The target is a CdvA-like coiled-coil domain-containing protein from Thermoprotei.

Target sequence: MIREFSNVKDLIGYIDSKLMDLRKEFGEVIRYVEELRRKAEAQKKISSILTKLGAEARLVTQAVEIDLKSVKIAFNPSAEYELRYYERYIEDLNQKINKLASMRKDLDAVSTELSELPARIIVMLKDDIPDLIILKL

Starting minibinder sequence: SDEIDEIVDRYSEEKFDELMDELFELLEEMYGDGDDADDVDDDDGFDEEFEMMLDALDSFRSEVKRAYARRA

In silico complex, binder last:
Amino acid sequence: MIREFSNVKDLIGYIDSKLMDLRKEFGEVIRYVEELRRKAEAQKKISSILTKLGAEARLVTQAVEIDLKSVKIAFNPSAEYELRYYERYIEDLNQKINKLASMRKDLDAVSTELSELPARIIVMLKDDIPDLIILKL
Amino acid sequence: SDEIDEIVDRYSEEKFDELMDELFELLEEMYGDGDDADDVDDDDGFDEEFEMMLDALDSFRSEVKRAYARRA
């Protein structure tokens, strides 16, 4: 996606807003992942007891995975299944936050100079994160 | 039958009861929601799986308890 900003202050405002949104999401997802970890641990203990009793077949689950060409559909997955995917999602979020935070710091160091340029600010975004900033006079 | 007889041979009734109590506690931890349990008019799809598991384990417990009683 390509966006134009009127000035560097507006670009920094976009980055700050995105950081806030991603950090809020990170906090919410971490809380859910902690719940998933507790559920996955409980499931492991349940499975262990059922194995001791020779009764694994007594615990019926409705979990189904359907693998379409472009996407997977998981119906009622186990906590351990969900946990694997949410952990990858958190790692991706963390990488995005770290990249934006580094950009924010770097742009802040040159913001005065950029503010003095009578240039159009054209930004190429990848996953809502600046990939290239074009200054066009 | 053979599965239940092996349990009764391997575990005392007291130990079996302890294992079953632990199973029910773990199921409640895994599926239960004590803080939001008051909403009776909600249709929680996850509650159906939880109820099915409880019913299956209650039935299993009853089978084994009857086997202990037969051997007493």

All structures here, and the effects of every edit, come from computational prediction rather than measurement.

Round 1 makes the edit Y31→R in the binder's second helix, where the tyrosine has no stable contact with the target. The variant scores below the starting design, which remains the running best. It cannot be placed reliably on the target, so contacts offer no explanation. One possibility is that the aromatic ring supports the binder's own fold.

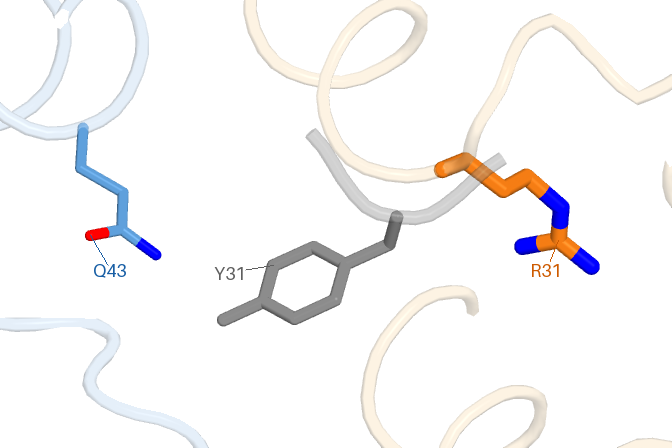
Y31→R near target Q43, with the old side chain in gray, the new one in orange and target residues in blue. Here and below, any dashes link polar atoms that lie close in one sampled model; some don't hold up in repeat predictions, and the text doesn't count them.

Round 2 tries E63→Y in the binder's third helix, replacing a glutamate that forms a salt bridge with target R58. Predicted affinity decreases, and the edit is dropped. The binding geometry becomes uncertain, plausibly because a neutral tyrosine cannot supply the charge that pairs with the arginine.

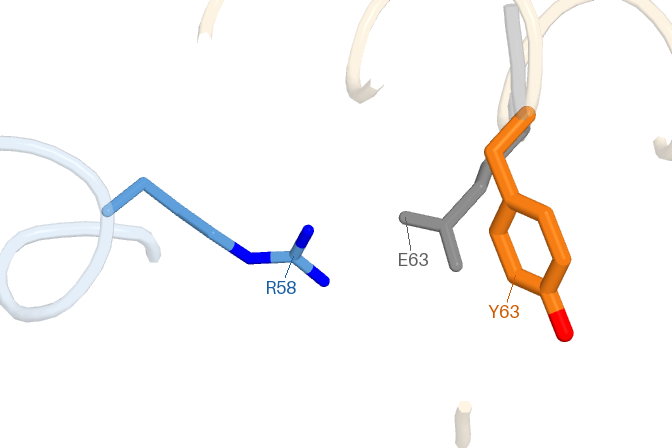
E63→Y, overlaid on the earlier design's pose, with target R58.

In round 3 the edit is E49→L, also in the third helix, where the glutamate hydrogen-bonds to target N76. This design scores below the running best and is set aside. No dependable complex emerges. Leucine's side chain cannot form hydrogen bonds, so the position may need a polar group.

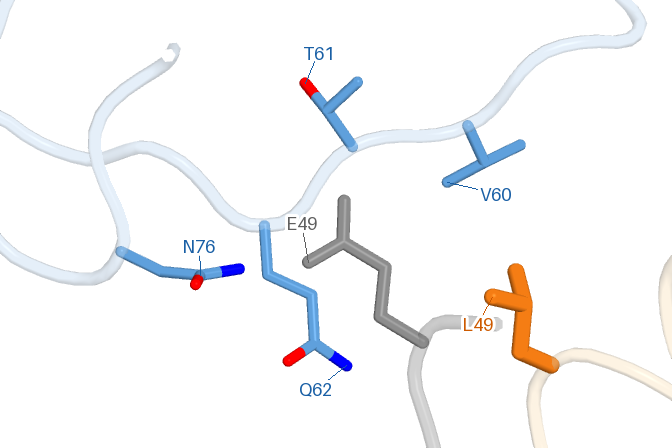
E49→L, overlaid on the earlier design's pose, with target V60, T61, Q62 and N76.

Round 4 makes E29→L in the second helix, at a residue that only grazes target R38. Predicted affinity is essentially unchanged, and the running best stays. The leucine just brushes target A42. Elsewhere, binder I7 and M53 gain contacts with target L53 and V60, respectively, while binder Y11, L19 and E49 lose theirs with target L53, I49 and N76. These shifts may roughly cancel.

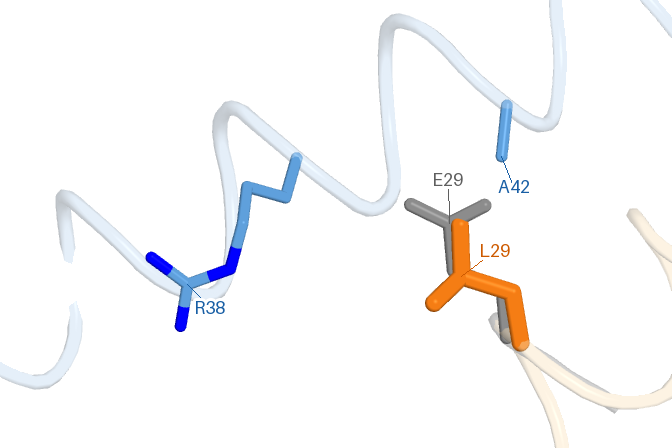
E29→L with target R38 and A42.

Round 5 brings L57→M to the third helix, where the leucine makes only glancing contact with target L50. The variant scores above the running best and takes its place. The methionine rests against both L50 and R58 of the target, suggesting that its longer, flexible chain fills space that leucine leaves open. Binder I7, E29 and M53 also pick up contacts with target L53, A42 and V60, respectively, although binder L19 loses touch with target I49.

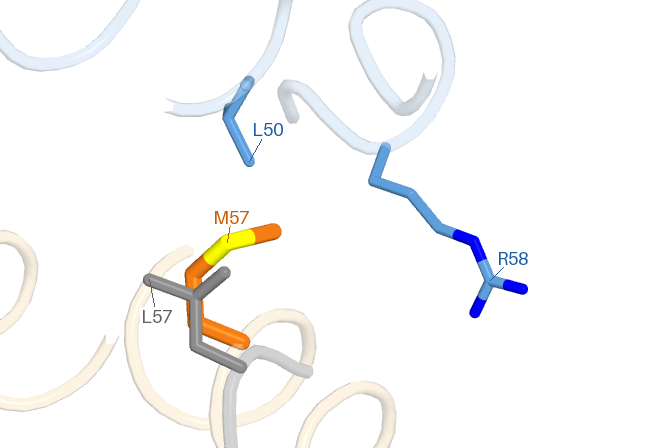
L57→M with target L50 and R58.

Round 6 applies E49→L to the design that now carries M57, in which the glutamate still hydrogen-bonds to target N76. Predicted affinity decreases sharply, so E49 stays. As in round 3, the binder has no well-defined position on the target. The same result in both backgrounds strengthens the inference that a nonpolar side chain is a poor fit here.

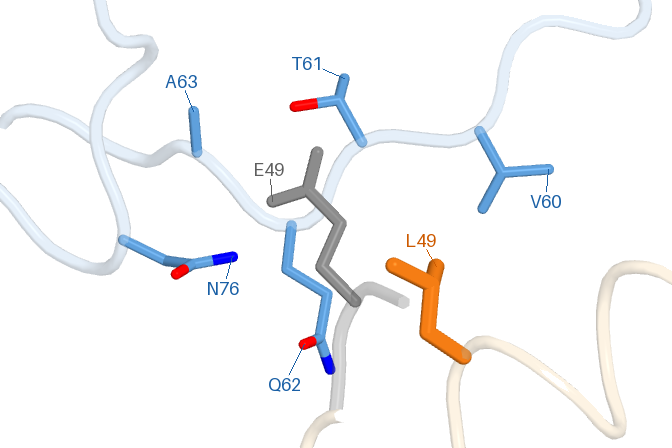
E49→L, overlaid on the earlier design's pose, with target V60, T61, Q62, A63 and N76.

Round 7 tries L26→M in the second helix, where the leucine lies against A42, K45 and I46 on the target's helix. The result scores far below the running best and is discarded. The prediction settles on no trustworthy arrangement, leaving the cause unclear. A longer side chain may be hard to fit between the closely set helices.

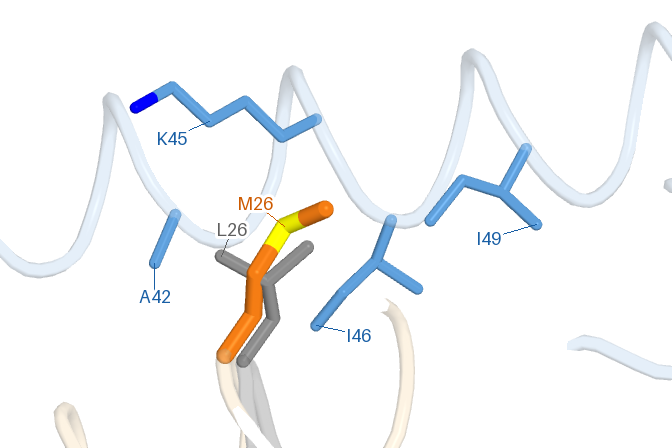
L26→M, overlaid on the earlier design's pose, with target A42, K45, I46 and I49.

Round 8 makes E49→Q, exchanging the glutamate that hydrogen-bonds to target N76 for its neutral amide. Predicted affinity decreases, and the edit is not kept. Glutamine preserves the bond to N76, but binder M52 loses contact with target V60, and binder M53 with both L59 and V60 of the target. Together with the leucine results, this suggests that the hydrogen bond alone is not enough. The negative charge may help seat the third helix along this target loop.

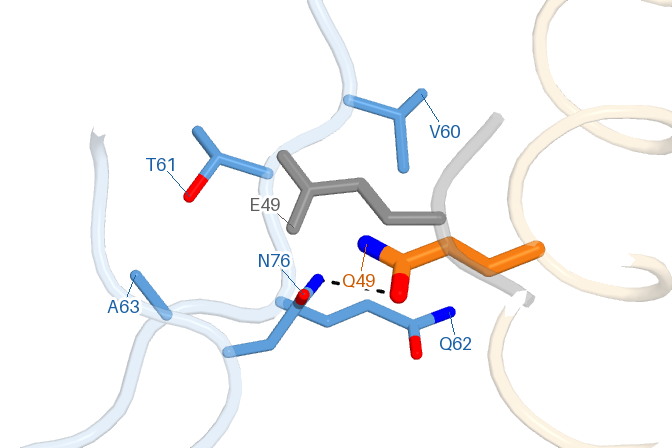
E49→Q with target V60, T61, Q62, A63 and N76.

Round 9 combines Y11→W and E29→V. Binder Y11, in the loop between the first and second helices, hydrogen-bonds to the backbone of target K52 and leans on target L53, while binder E29 touches target A42. The pair scores level with the running best, and neither edit is adopted. The tryptophan contacts target K52 and L53 without the hydrogen bond, and the valine contacts target R38 and A42. Binder M57 also loses target L50. Added packing may offset the losses, but the effects of the two edits cannot be separated.

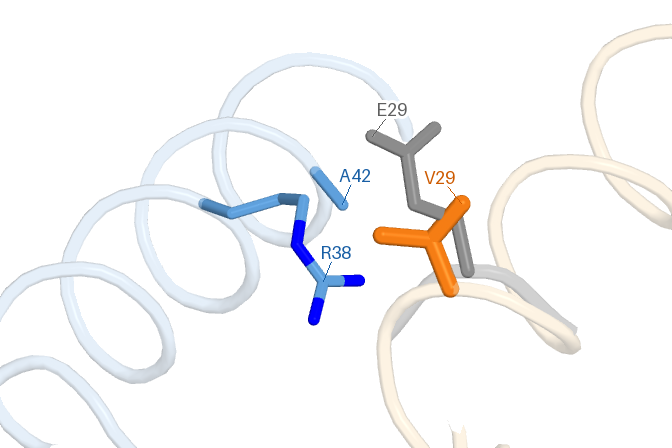
E29→V with target R38 and A42.

Round 10 makes L26→N, at the binder leucine that sits against target A42, K45 and I46. Predicted affinity increases, and this design becomes the running best. The asparagine touches the same target residues, so the contacts do not explain the gain. Since the longer methionine fares much worse, a compact side chain may let the helices sit more comfortably, and a polar one may suit the neighboring lysine.

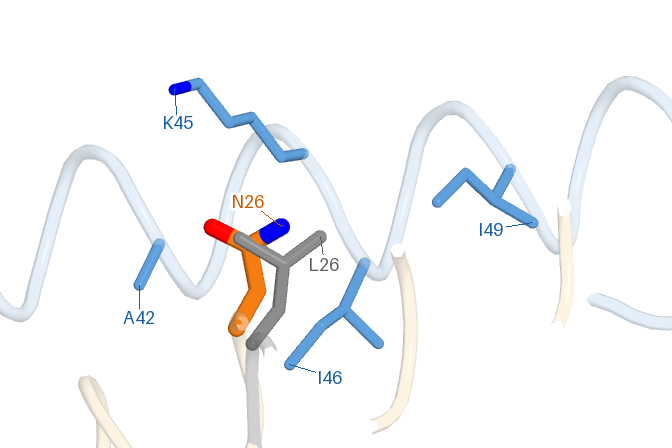
L26→N with target A42, K45, I46 and I49.

Round 11 tries V40→R in the acidic loop between the binder's second and third helices, where the valine makes no lasting target contact. The variant scores about the same as the running best and is not carried forward. The arginine also stays clear of the target, which probably explains why the added charge matters so little.

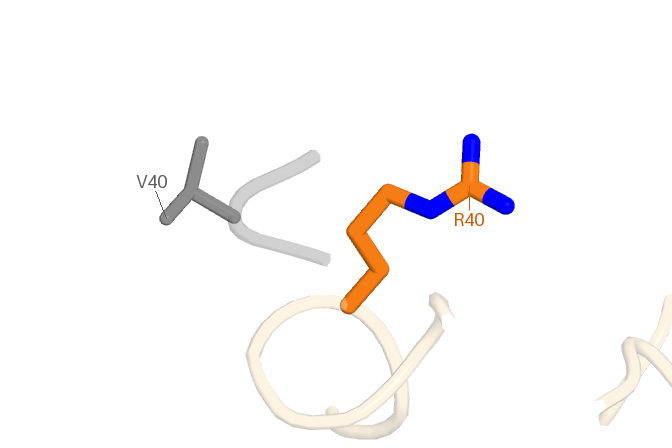
V40→R, with the old binder overlaid on the new pose and no target residue close enough to draw.

In round 12, R71→N alters the end of the binder's third helix, at an arginine with no consistent target partner. Predicted affinity holds steady, and R71 is retained. The asparagine finds no partner either, so this position appears to lie outside the interface.

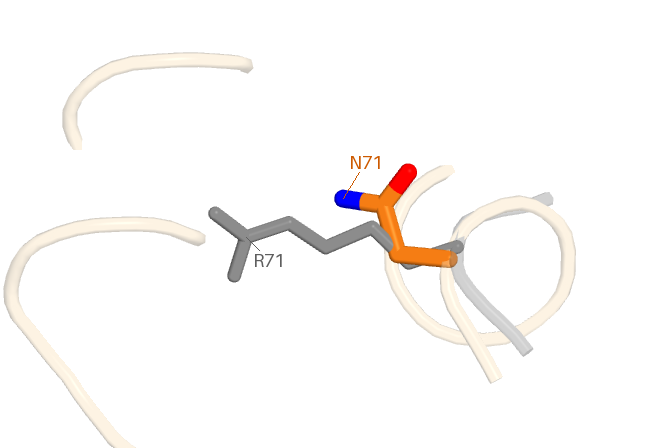
R71→N, with no target residue near enough to be shown.

Round 13 pairs E29→V with M53→N. In the running best, binder E29 forms a salt bridge with target R38 and touches target A42, while binder M53, in the third helix, lies against target L59 and V60. The combination scores above the running best, and both edits are carried forward. The valine keeps the A42 contact but gives up the salt bridge. The asparagine no longer reaches L59, but it stays against V60 and hydrogen-bonds to that residue's backbone. Binder E49 also gains contacts with target T61 and Q62. Loops often leave backbone groups free for an amide to pair with, which could explain the gain, though neither edit is tested alone.

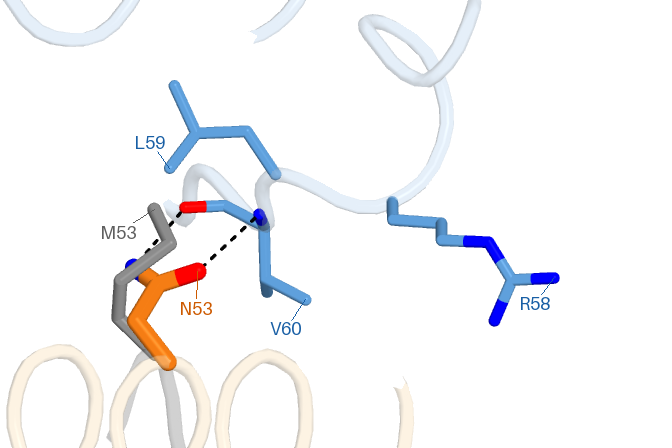
M53→N with target R58, L59 and V60.

Round 14 makes L27→Q and F60→P together. Binder L27, in the second helix, contacts target I46, and binder F60, in the third, covers target L53, A55 and R58. Predicted affinity decreases steeply, and both edits are dropped. No credible docked arrangement remains. Glutamine puts a polar group at a nonpolar contact, while proline removes a broad aromatic surface and tends to break helices. Either or both could be responsible.

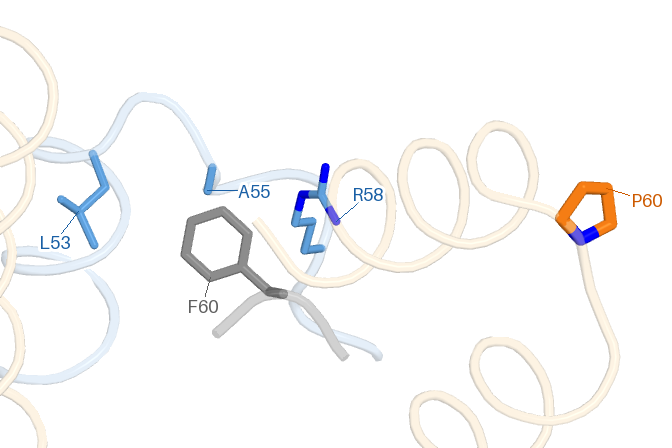
F60→P, overlaid on the earlier design's pose, with target L53, A55 and R58.

Round 15 tries E3→A in the binder's first helix, where the glutamate now only skims target G54 and R58. The design scores far below the running best, so E3 stays. The alanine has no stable target contact. Binder Y11, L19 and E49 lose contacts with target L53, I49 and T61, respectively, while binder Y11 gains one with target K52 and binder M30 with target K39 and A42. The slight direct contact hardly accounts for so large a drop. E3 forms a salt bridge with R58 in the starting design, so its charge may still help orient the binder.

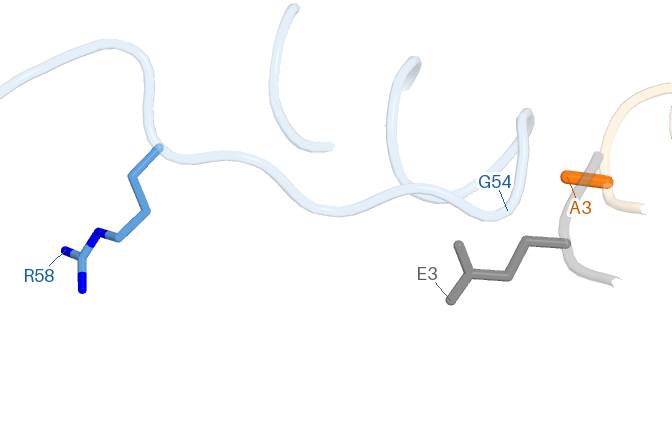
E3→A with target G54 and R58.

Round 16 makes M30→Y in the second helix, where the methionine rests on target Q43 and I46. There is no appreciable change in predicted affinity, and the running best stands. The tyrosine contacts target K39, Q43 and A79 and hydrogen-bonds to the A79 backbone, while binder E48 gains a hydrogen bond to target Q62. The contact with target I46 is gone, however, and its loss may cancel these additions.

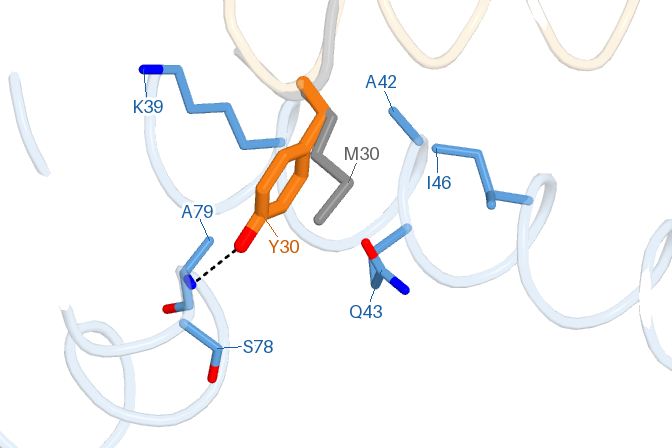
M30→Y with target K39, A42, Q43, I46, S78 and A79.

Round 17 tries E63→L, at the binder glutamate paired by a salt bridge with target R58. This variant scores far below the running best and is not kept. The leucine makes no sustained target contact. Binder V29 gains a contact with target R38, but binder Y11 loses target L53, and binder E49 loses both target T61 and its hydrogen bond to the backbone of target Q62. With tyrosine also unfavorable here, the salt bridge probably helps hold the wider interface in place.

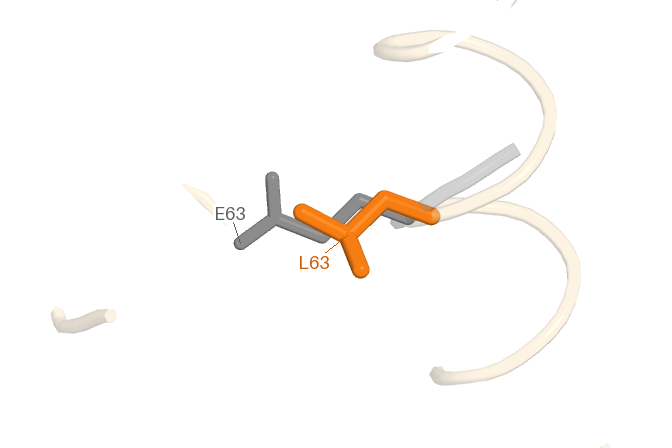
E63→L, with the old binder overlaid on the new pose and no target residue within drawing range.

The best design overall comes from round 13 and carries L26→N, E29→V, M53→N and L57→M. It scores far above the starting design, and its interface is predicted with confidence.

Final sequence: SDEIDEIVDRYSEEKFDELMDELFENLEVMYGDGDDADDVDDDDGFDEEFEMNLDAMDSFRSEVKRAYARRA

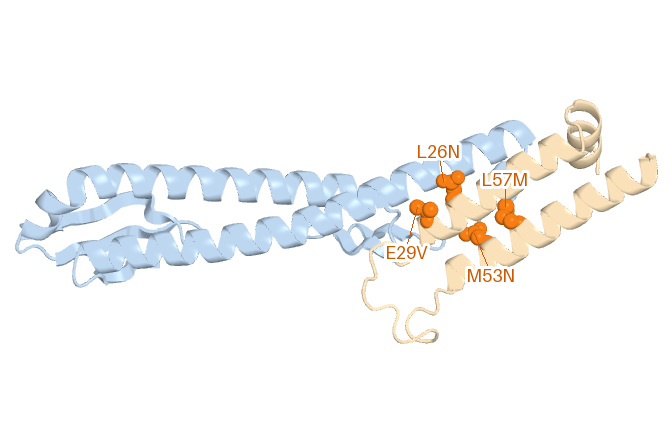
The whole final complex, with the target in pale blue, the binder in pale orange and side chains that differ from the start as orange spheres.

The predictions favor a binder that covers the target's nonpolar helical stripe of I46, I49, L50 and L53. Binder I7, Y11, F16, L19, L23, L27, M30, M57 and F60 supply that cover, with methionine preferred over leucine at position 57. Beside target A42 and K45, binder position 26 does best with a compact asparagine, while methionine is strongly disfavored.

Around this stripe, the favored partners are largely acidic or polar. Target R58 calls for glutamate at binder position 63, apparently supported by E3, and target R38 pairs with binder D35. Along the target loop from V60 to Q62, the best design uses binder N53 and E49 to hydrogen-bond to the backbone, with M52 against V60. The benefit of N53 is seen only together with V29.

The predictions argue against removing the charge at binder positions 3, 49 or 63, placing arginine at 31, or combining glutamine at 27 with proline at 60. The substitutions tried at binder positions 40 and 71 make little difference, and larger aromatics at 11 and 30 bring no net predicted gain in the designs tested.